Mutating a nanobody against the ribonuclease VapC

A phenylalanine sits on a helix of the ribonuclease VapC from Gammaproteobacteria, with a leucine beside it and other helices nearby. This is our target site, and our binder is a nanobody.

Target sequence: MFYIDTSFIAPLFINEATSDKVAAALALIPPEQLALSLWTKTEFYSLTARRVRMRELEPHMAKQLLIAFEQLLKESCRLLVPGASDFHLAAQFIQDFESGLRAGDALHLAIMQNHACETLFTLDKGMAEAAKKLGLLVST

Starting nanobody: DVQLVESGGGLVQPGGSLRLSCAASESIFRLAMLAWYRQGPGEQRELVAVIIMETVTDYADSVKGRFTISRDNAKNMVYLLMSNLRPEDTAVYYCNRYQGEPWGQGTQVTVSS

The two are predicted to dock like this:
Amino acid sequence: MFYIDTSFIAPLFINEATSDKVAAALALIPPEQLALSLWTKTEFYSLTARRVRMRELEPHMAKQLLIAFEQLLKESCRLLVPGASDFHLAAQFIQDFESGLRAGDALHLAIMQNHACETLFTLDKGMAEAAKKLGLLVST
Amino acid sequence: DVQLVESGGGLVQPGGSLRLSCAASESIFRLAMLAWYRQGPGEQRELVAVIIMETVTDYADSVKGRFTISRDNAKNMVYLLMSNLRPEDTAVYYCNRYQGEPWGQGTQVTVSS
């Protein structure tokens, strides 16, 4: 399975310079091989709320976008549910103090590893480097 | 980059119907938010309709109930079915990603009064 973090999925919904690249990459992967997590959901909601507060996204459109995102989570990917072991492993990753991992990034990597996802899709360079140190495959 | 090219415009009588087409140069399967915009004479470009994924749609108040946006990911097409057309619908219509750039040349729709 391919684990998709928030930085890689967001340009699919919110127009950015990377949107075409992300769309092309994800079009090649069957939905049953795509994995997102409840942590991805939380971060996506946070991102959309921030864009509304910054007046970059109209509130009505944000509601429609979140409805569509929920349908993606329900119908078009495998939704991973984090447990206590994921939070414990994330804390262990952060104890490598030279990694520079933020809590959210560490949680993504922990979920990915504990749920046997083989490849990480991320646009976050820090998460990508940390994943490589853990022996995980990274695709961009 | 995905290129989106509009077609299907023309001259129609009030109350008539027209279907606009938008052809993509690459697969649009994973582009979540696709939209139609229009720009009337001397007016600013305005959002007309948006489709999010395959099923979530939203419309400007001025076109609700008359226009329908749809997409065909297998054919790399986005459509705008316009019915009960009015003179105020006269505009150049553009297809794009929601809040995307750059803009194509568009397709002219003229509704004679």

Every structure and outcome here is a computed prediction, untested by experiment. Residues are numbered sequentially along each chain, without an antibody numbering scheme. Mutations are always in the binder, within its loops CDR1, CDR2 and CDR3. Each mutant is made from, and compared with, the best design so far, which we call the template.

Q: Is complex formation predicted to be favoured or disfavoured by A32G?

A: Favoured, and this mutant becomes the template. The CDR1 alanine rests against the target's L12 and F13. Glycine gives up that packing but keeps the backbone hydrogen bond to L12. Meanwhile, binder R97 settles against target N15, and binder Q99 loses its hydrogen bond there. These contacts do not clearly explain the gain.

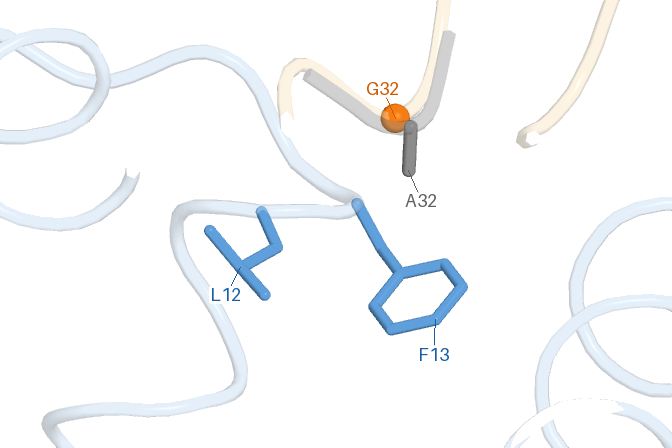
A32G beside target L12 and F13, with the old side chain gray, the new orange and target residues blue. Throughout, dashed lines are the polar contacts of just the one model drawn; the description keeps to bonds found in a majority of the models.

Q: True or false: R30M/Y98L weakens predicted binding.

A: True, and greatly. In CDR1, R30 lies against target L12, A23 and A27, while Y98 in CDR3 meets target L57 and M61. The mutant cannot be placed reliably on the target, so we have no new contacts to read, and either mutation could be responsible.

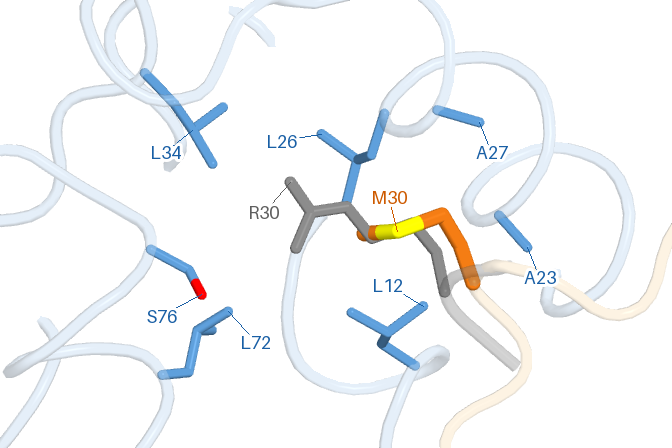
R30M with target L12, A23, L26 and A27.

Q: Compared with the template, does T57V/R97V improve modelled binding?

A: No, it declines sharply, and no dependable pose emerges. T57 in CDR2 bonds to target Q64 through its backbone. R97 in CDR3 touches target N15 and forms a salt bridge with target D20. Valine cannot supply that charge, a plausible cause, though the pair prevents us from isolating it.

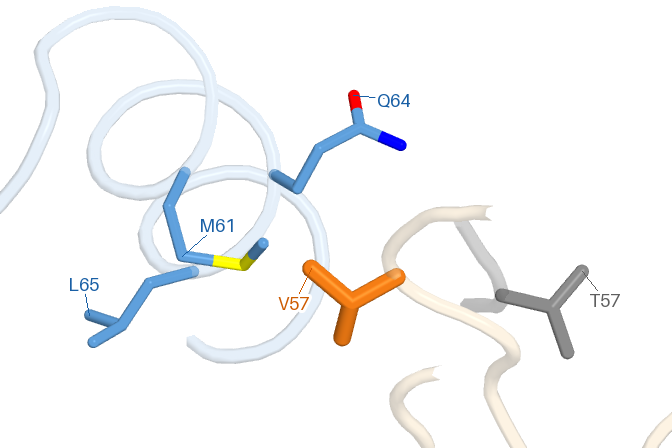
T57V laid onto the template's pose, near target M61, Q64 and L65.

Q: Does M53Y/Y98F favour or disfavour the computed complex?

A: It strongly disfavours it, leaving the binding geometry uncertain. In the template, M53 of CDR2 leans on target F13, and binder Y98 on target L57 and M61. One mutation replaces a flexible chain with a rigid ring and the other removes a hydroxyl. Either might spoil the fit.

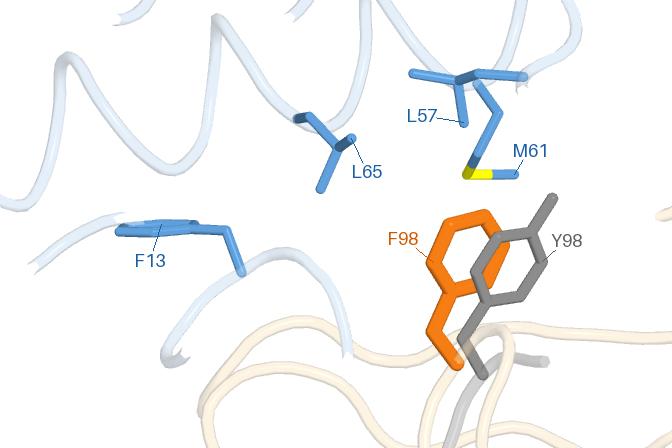
Y98F among target F13, L57, M61 and L65.

Q: True or false: R30F/L31M is expected to make a weaker binder.

A: False. It is predicted to be stronger, and both mutations enter the template. F30 keeps the arginine's contacts with target L12, A23 and A27 and adds L26 and L34, a nonpolar patch that probably suits an uncharged side chain. Position 31 leaves target A23 and only grazes L12, while binder Q99 gains a hydrogen bond to target R51.

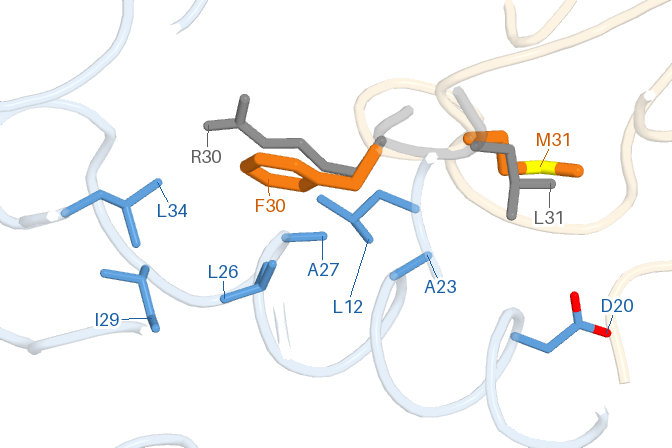
R30F/L31M facing target L12, A23, L26, A27 and L34.

Q: Is predicted binding better in the G32W/R97N version than in the template?

A: No, it is far worse, with no trustworthy pose. Binder G32 bonds backbone to backbone with target L12, where tryptophan may lack room. Binder R97 lies along target N15 and S19 and pairs with D20, whereas asparagine is shorter and neutral. Both changes are suspects.

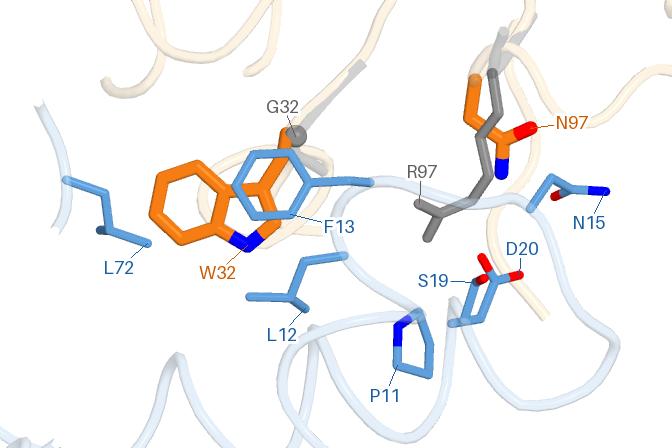
G32W/R97N laid onto the template's pose, by target L12, F13, N15 and D20.

Q: Is association favoured or disfavoured by F30K/M31Q in the prediction?

A: Heavily disfavoured. Of the target patch that F30 covers, lysine retains only A27. Binder Q31 now touches target S19 and hydrogen bonds to D20, but binder V2 loses its own bond to D20, and binder I52 leaves target F13. The new polar contacts apparently cannot repay the lost packing.

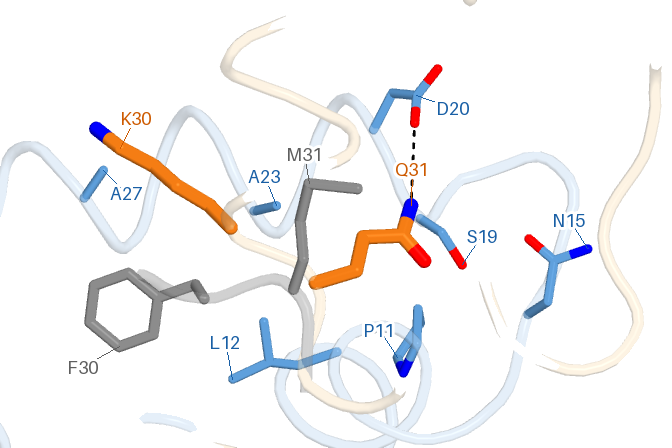
F30K/M31Q near target S19, D20, A23 and A27.

Q: True or false: F29S/E101L lowers the computed affinity.

A: False, predicted affinity rises, and we carry both mutations forward. Position 29 in CDR1 has no consistent target contact before or after, and position 101 in CDR3 merely brushes target N15 either way. The contacts leave this gain unexplained.

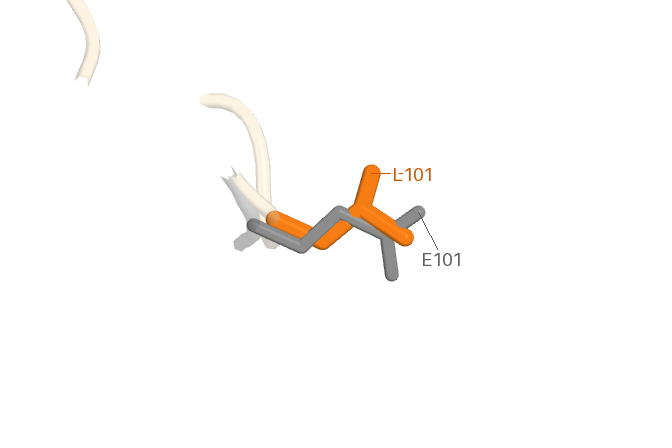
E101L, with no target residue close enough to be drawn.

Q: Set against the template, does R97K/G100K improve expected binding?

A: No, it falls steeply. K97 preserves the salt bridge to target D20 but loses arginine's packing against target N15 and S19. K100 presses on N15, which the glycine only skims. Charge alone may be insufficient at 97, or the lysine at 100 may do the harm.

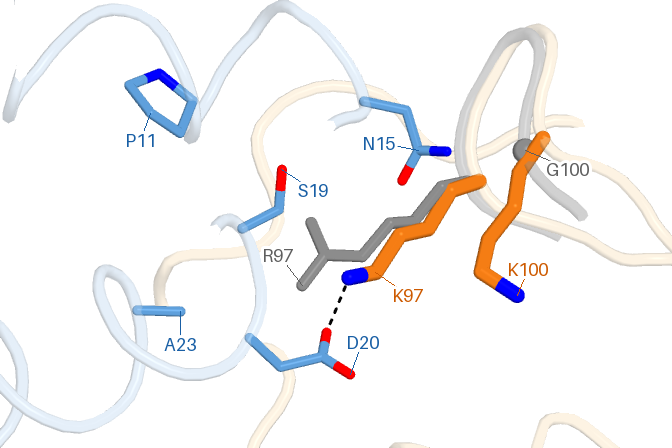
R97K/G100K alongside target N15, S19 and D20.

Q: Is the modelled complex favoured or disfavoured by F30Q?

A: Disfavoured. Glutamine still reaches target A23, L26 and A27, but loses L12 and L34. With a single mutation we can assign the effect to position 30, and infer that a polar amide serves this leucine-rich patch less well than a hydrophobic side chain.

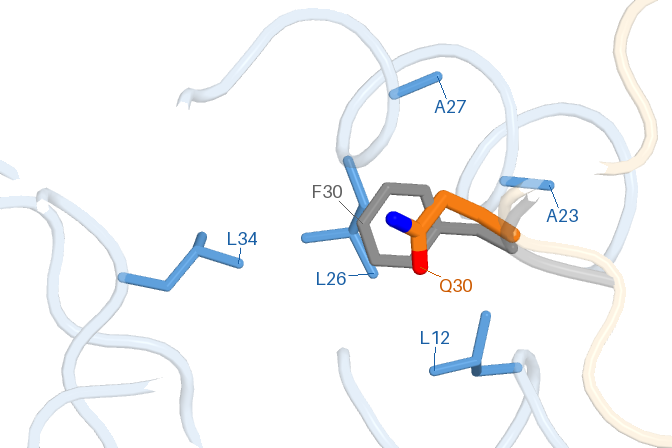
F30Q against target L12, A23, L26, A27 and L34.

Q: True or false: I52V/G100S makes for weaker predicted binding.

A: True, much weaker, and the mutant finds no convincing placement. I52 in CDR2 nestles among target F13, Q64, L65 and A68, while binder G100 hardly meets target N15. Valine may underfill the space, or serine may restrict a loop shape that glycine allows.

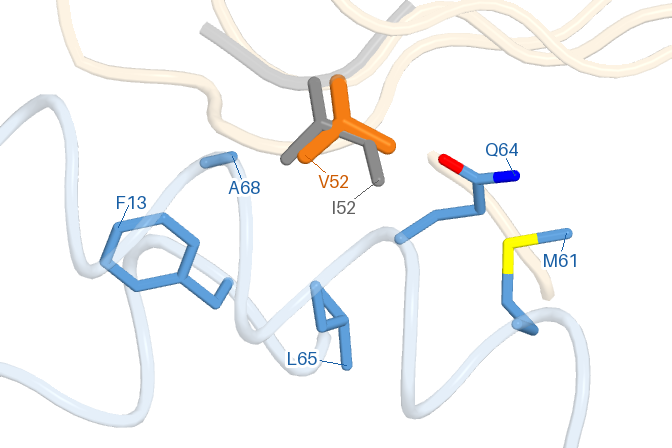
I52V amid target F13, Q64, L65 and A68.

Q: Can you tell whether V56L/D58T improves on the template's computed binding?

A: It does not: the decline is large, and the pose is unresolved. In CDR2, V56 sits against target Q64, I67 and A68. Binder D58 hydrogen bonds to target H60 and also touches M61 and Q64. Leucine adds bulk and threonine removes a carboxylate, and either could upset the fit along this helix.

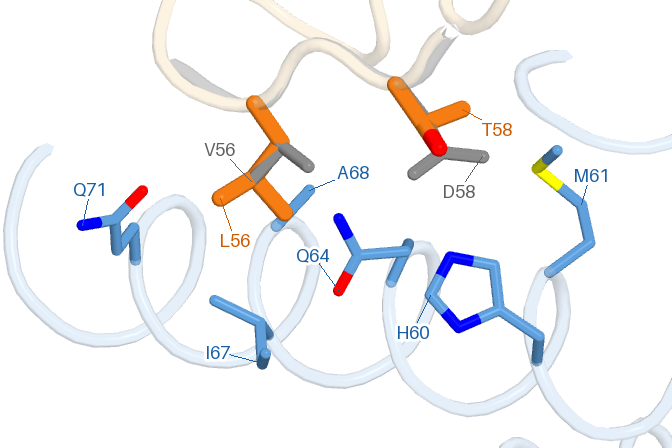
V56L/D58T laid onto the template's pose, along target H60, Q64, I67 and A68.

Q: Should we expect F30M/T55Y to favour or disfavour complex formation?

A: The prediction favours it, and this becomes the template. M30 holds target L12, A23, L26 and A27, giving up only L34. In CDR2, T55 touches and hydrogen bonds to target Q71, whereas tyrosine spreads across target A68, Q71 and L72 and bonds to S76. That longer reach may explain the gain, though neither mutation is tested alone here.

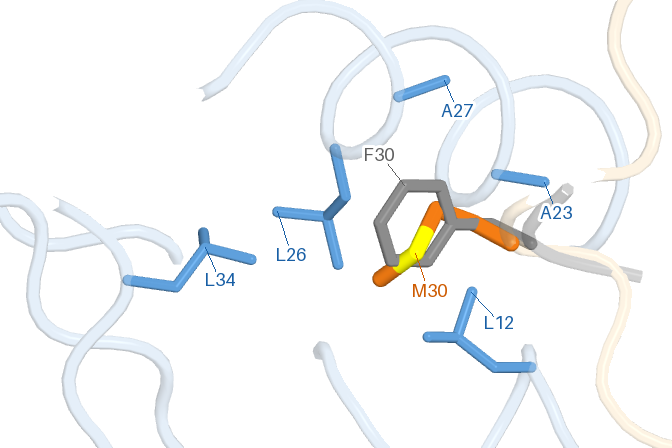
F30M next to target L12, A23, L26, A27 and L34.

Q: True or false: G32A/M53F weakens modelled binding.

A: False; it barely shifts, and the template stays. A32 keeps the backbone bond to target L12 and regains packing with L12 and F13. F53 keeps target F13 and adds L72, while binder Y98 loses target L57. Added contacts need not bring a predicted gain, although opposing effects could be cancelling.

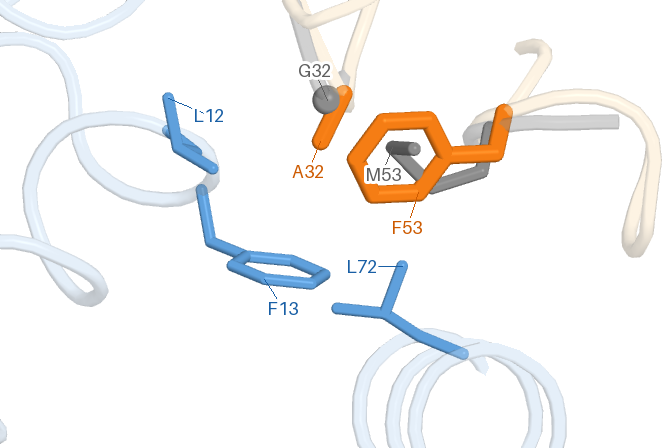
G32A/M53F with target L12, F13 and L72.

Q: Relative to the template, does Y55D improve predicted binding?

A: No, it declines. Aspartate scarcely reaches target Q71, and the tyrosine's contacts with target A68, L72 and S76 disappear. Binder T57 gains a backbone bond to target Q64, but binder V56 slips off target I67. This lone change supports the idea that the tyrosine's ring and reach are useful.

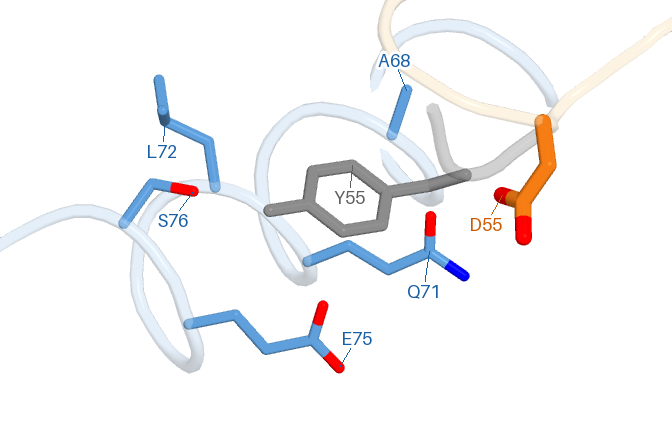
Y55D near target A68, Q71, L72 and S76.

Q: Is the computed association favoured or disfavoured by Y98L/L101I?

A: Strongly disfavoured. L98 trades the tyrosine's target partners, L57 and M61, for L12, F13 and N15, and binder Y55 loses target A68. Position 101 still only grazes target N15. Every mutant replacing Y98 has fared badly, which suggests that tyrosine matters, although each carries a second mutation.

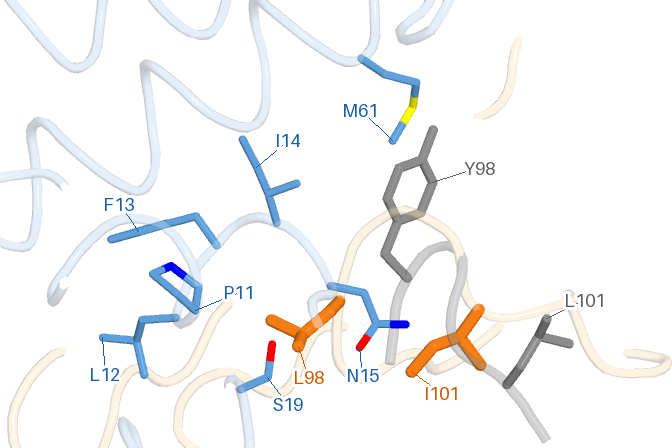
Y98L/L101I by target L12, F13, N15 and M61.

Q: True or false: S29K makes the nanobody a weaker binder in the prediction.

A: False; predicted binding is about level, and we keep the template. Serine and lysine alike make only glancing contact with target A27, so the added charge probably has little to act on.

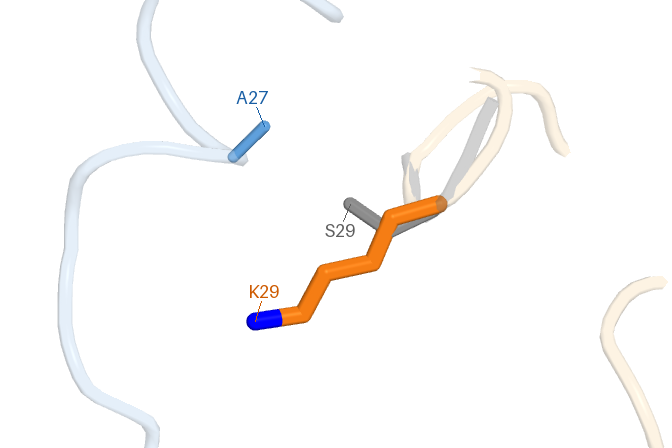
S29K beside target A27.

The best design overall carries F29S/R30M/L31M/A32G/T55Y/E101L. It is predicted to bind far better than the starting nanobody, and its interface is modelled with confidence.

Final sequence: DVQLVESGGGLVQPGGSLRLSCAASESISMMGMLAWYRQGPGEQRELVAVIIMEYVTDYADSVKGRFTISRDNAKNMVYLLMSNLRPEDTAVYYCNRYQGLPWGQGTQVTVSS

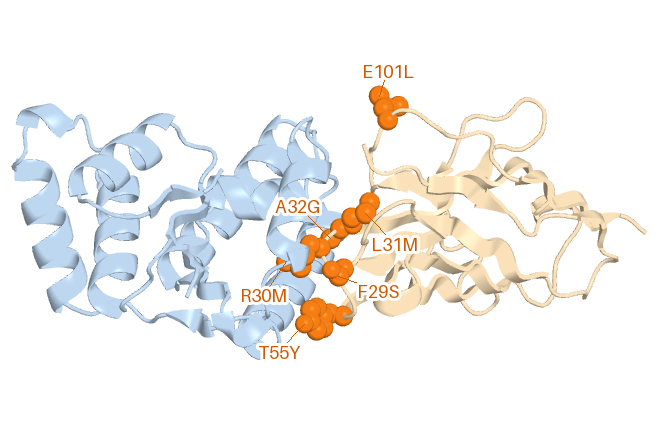
The whole final complex, with the target pale blue, the binder pale orange and side chains that differ from the start as orange spheres.

So what does this target want from a binder? The predictions favour hydrophobic coverage of its helices. At binder position 30, methionine or phenylalanine suits the patch formed by target L12, A23, L26 and A27. At 55, tyrosine spans target A68, Q71 and L72 and reaches S76. A small residue at 32, preferably glycine, accompanies the backbone bond to target L12, while binder M33, I52 and M53 gather around target F13.

The predictions also favour keeping binder R97 against target D20, binder Y98 against target L57 and M61, and binder V56 and D58 along the helix bearing target Q64. For these residues, as for I52, the evidence comes from paired mutations and is less direct. Avoid polar or charged side chains at 30 and a short acidic one at 55, and be wary of great bulk at 32. Treat even conservative swaps at 52, 56, 97 and 98 with caution, since each appears in a mutant predicted to bind far worse.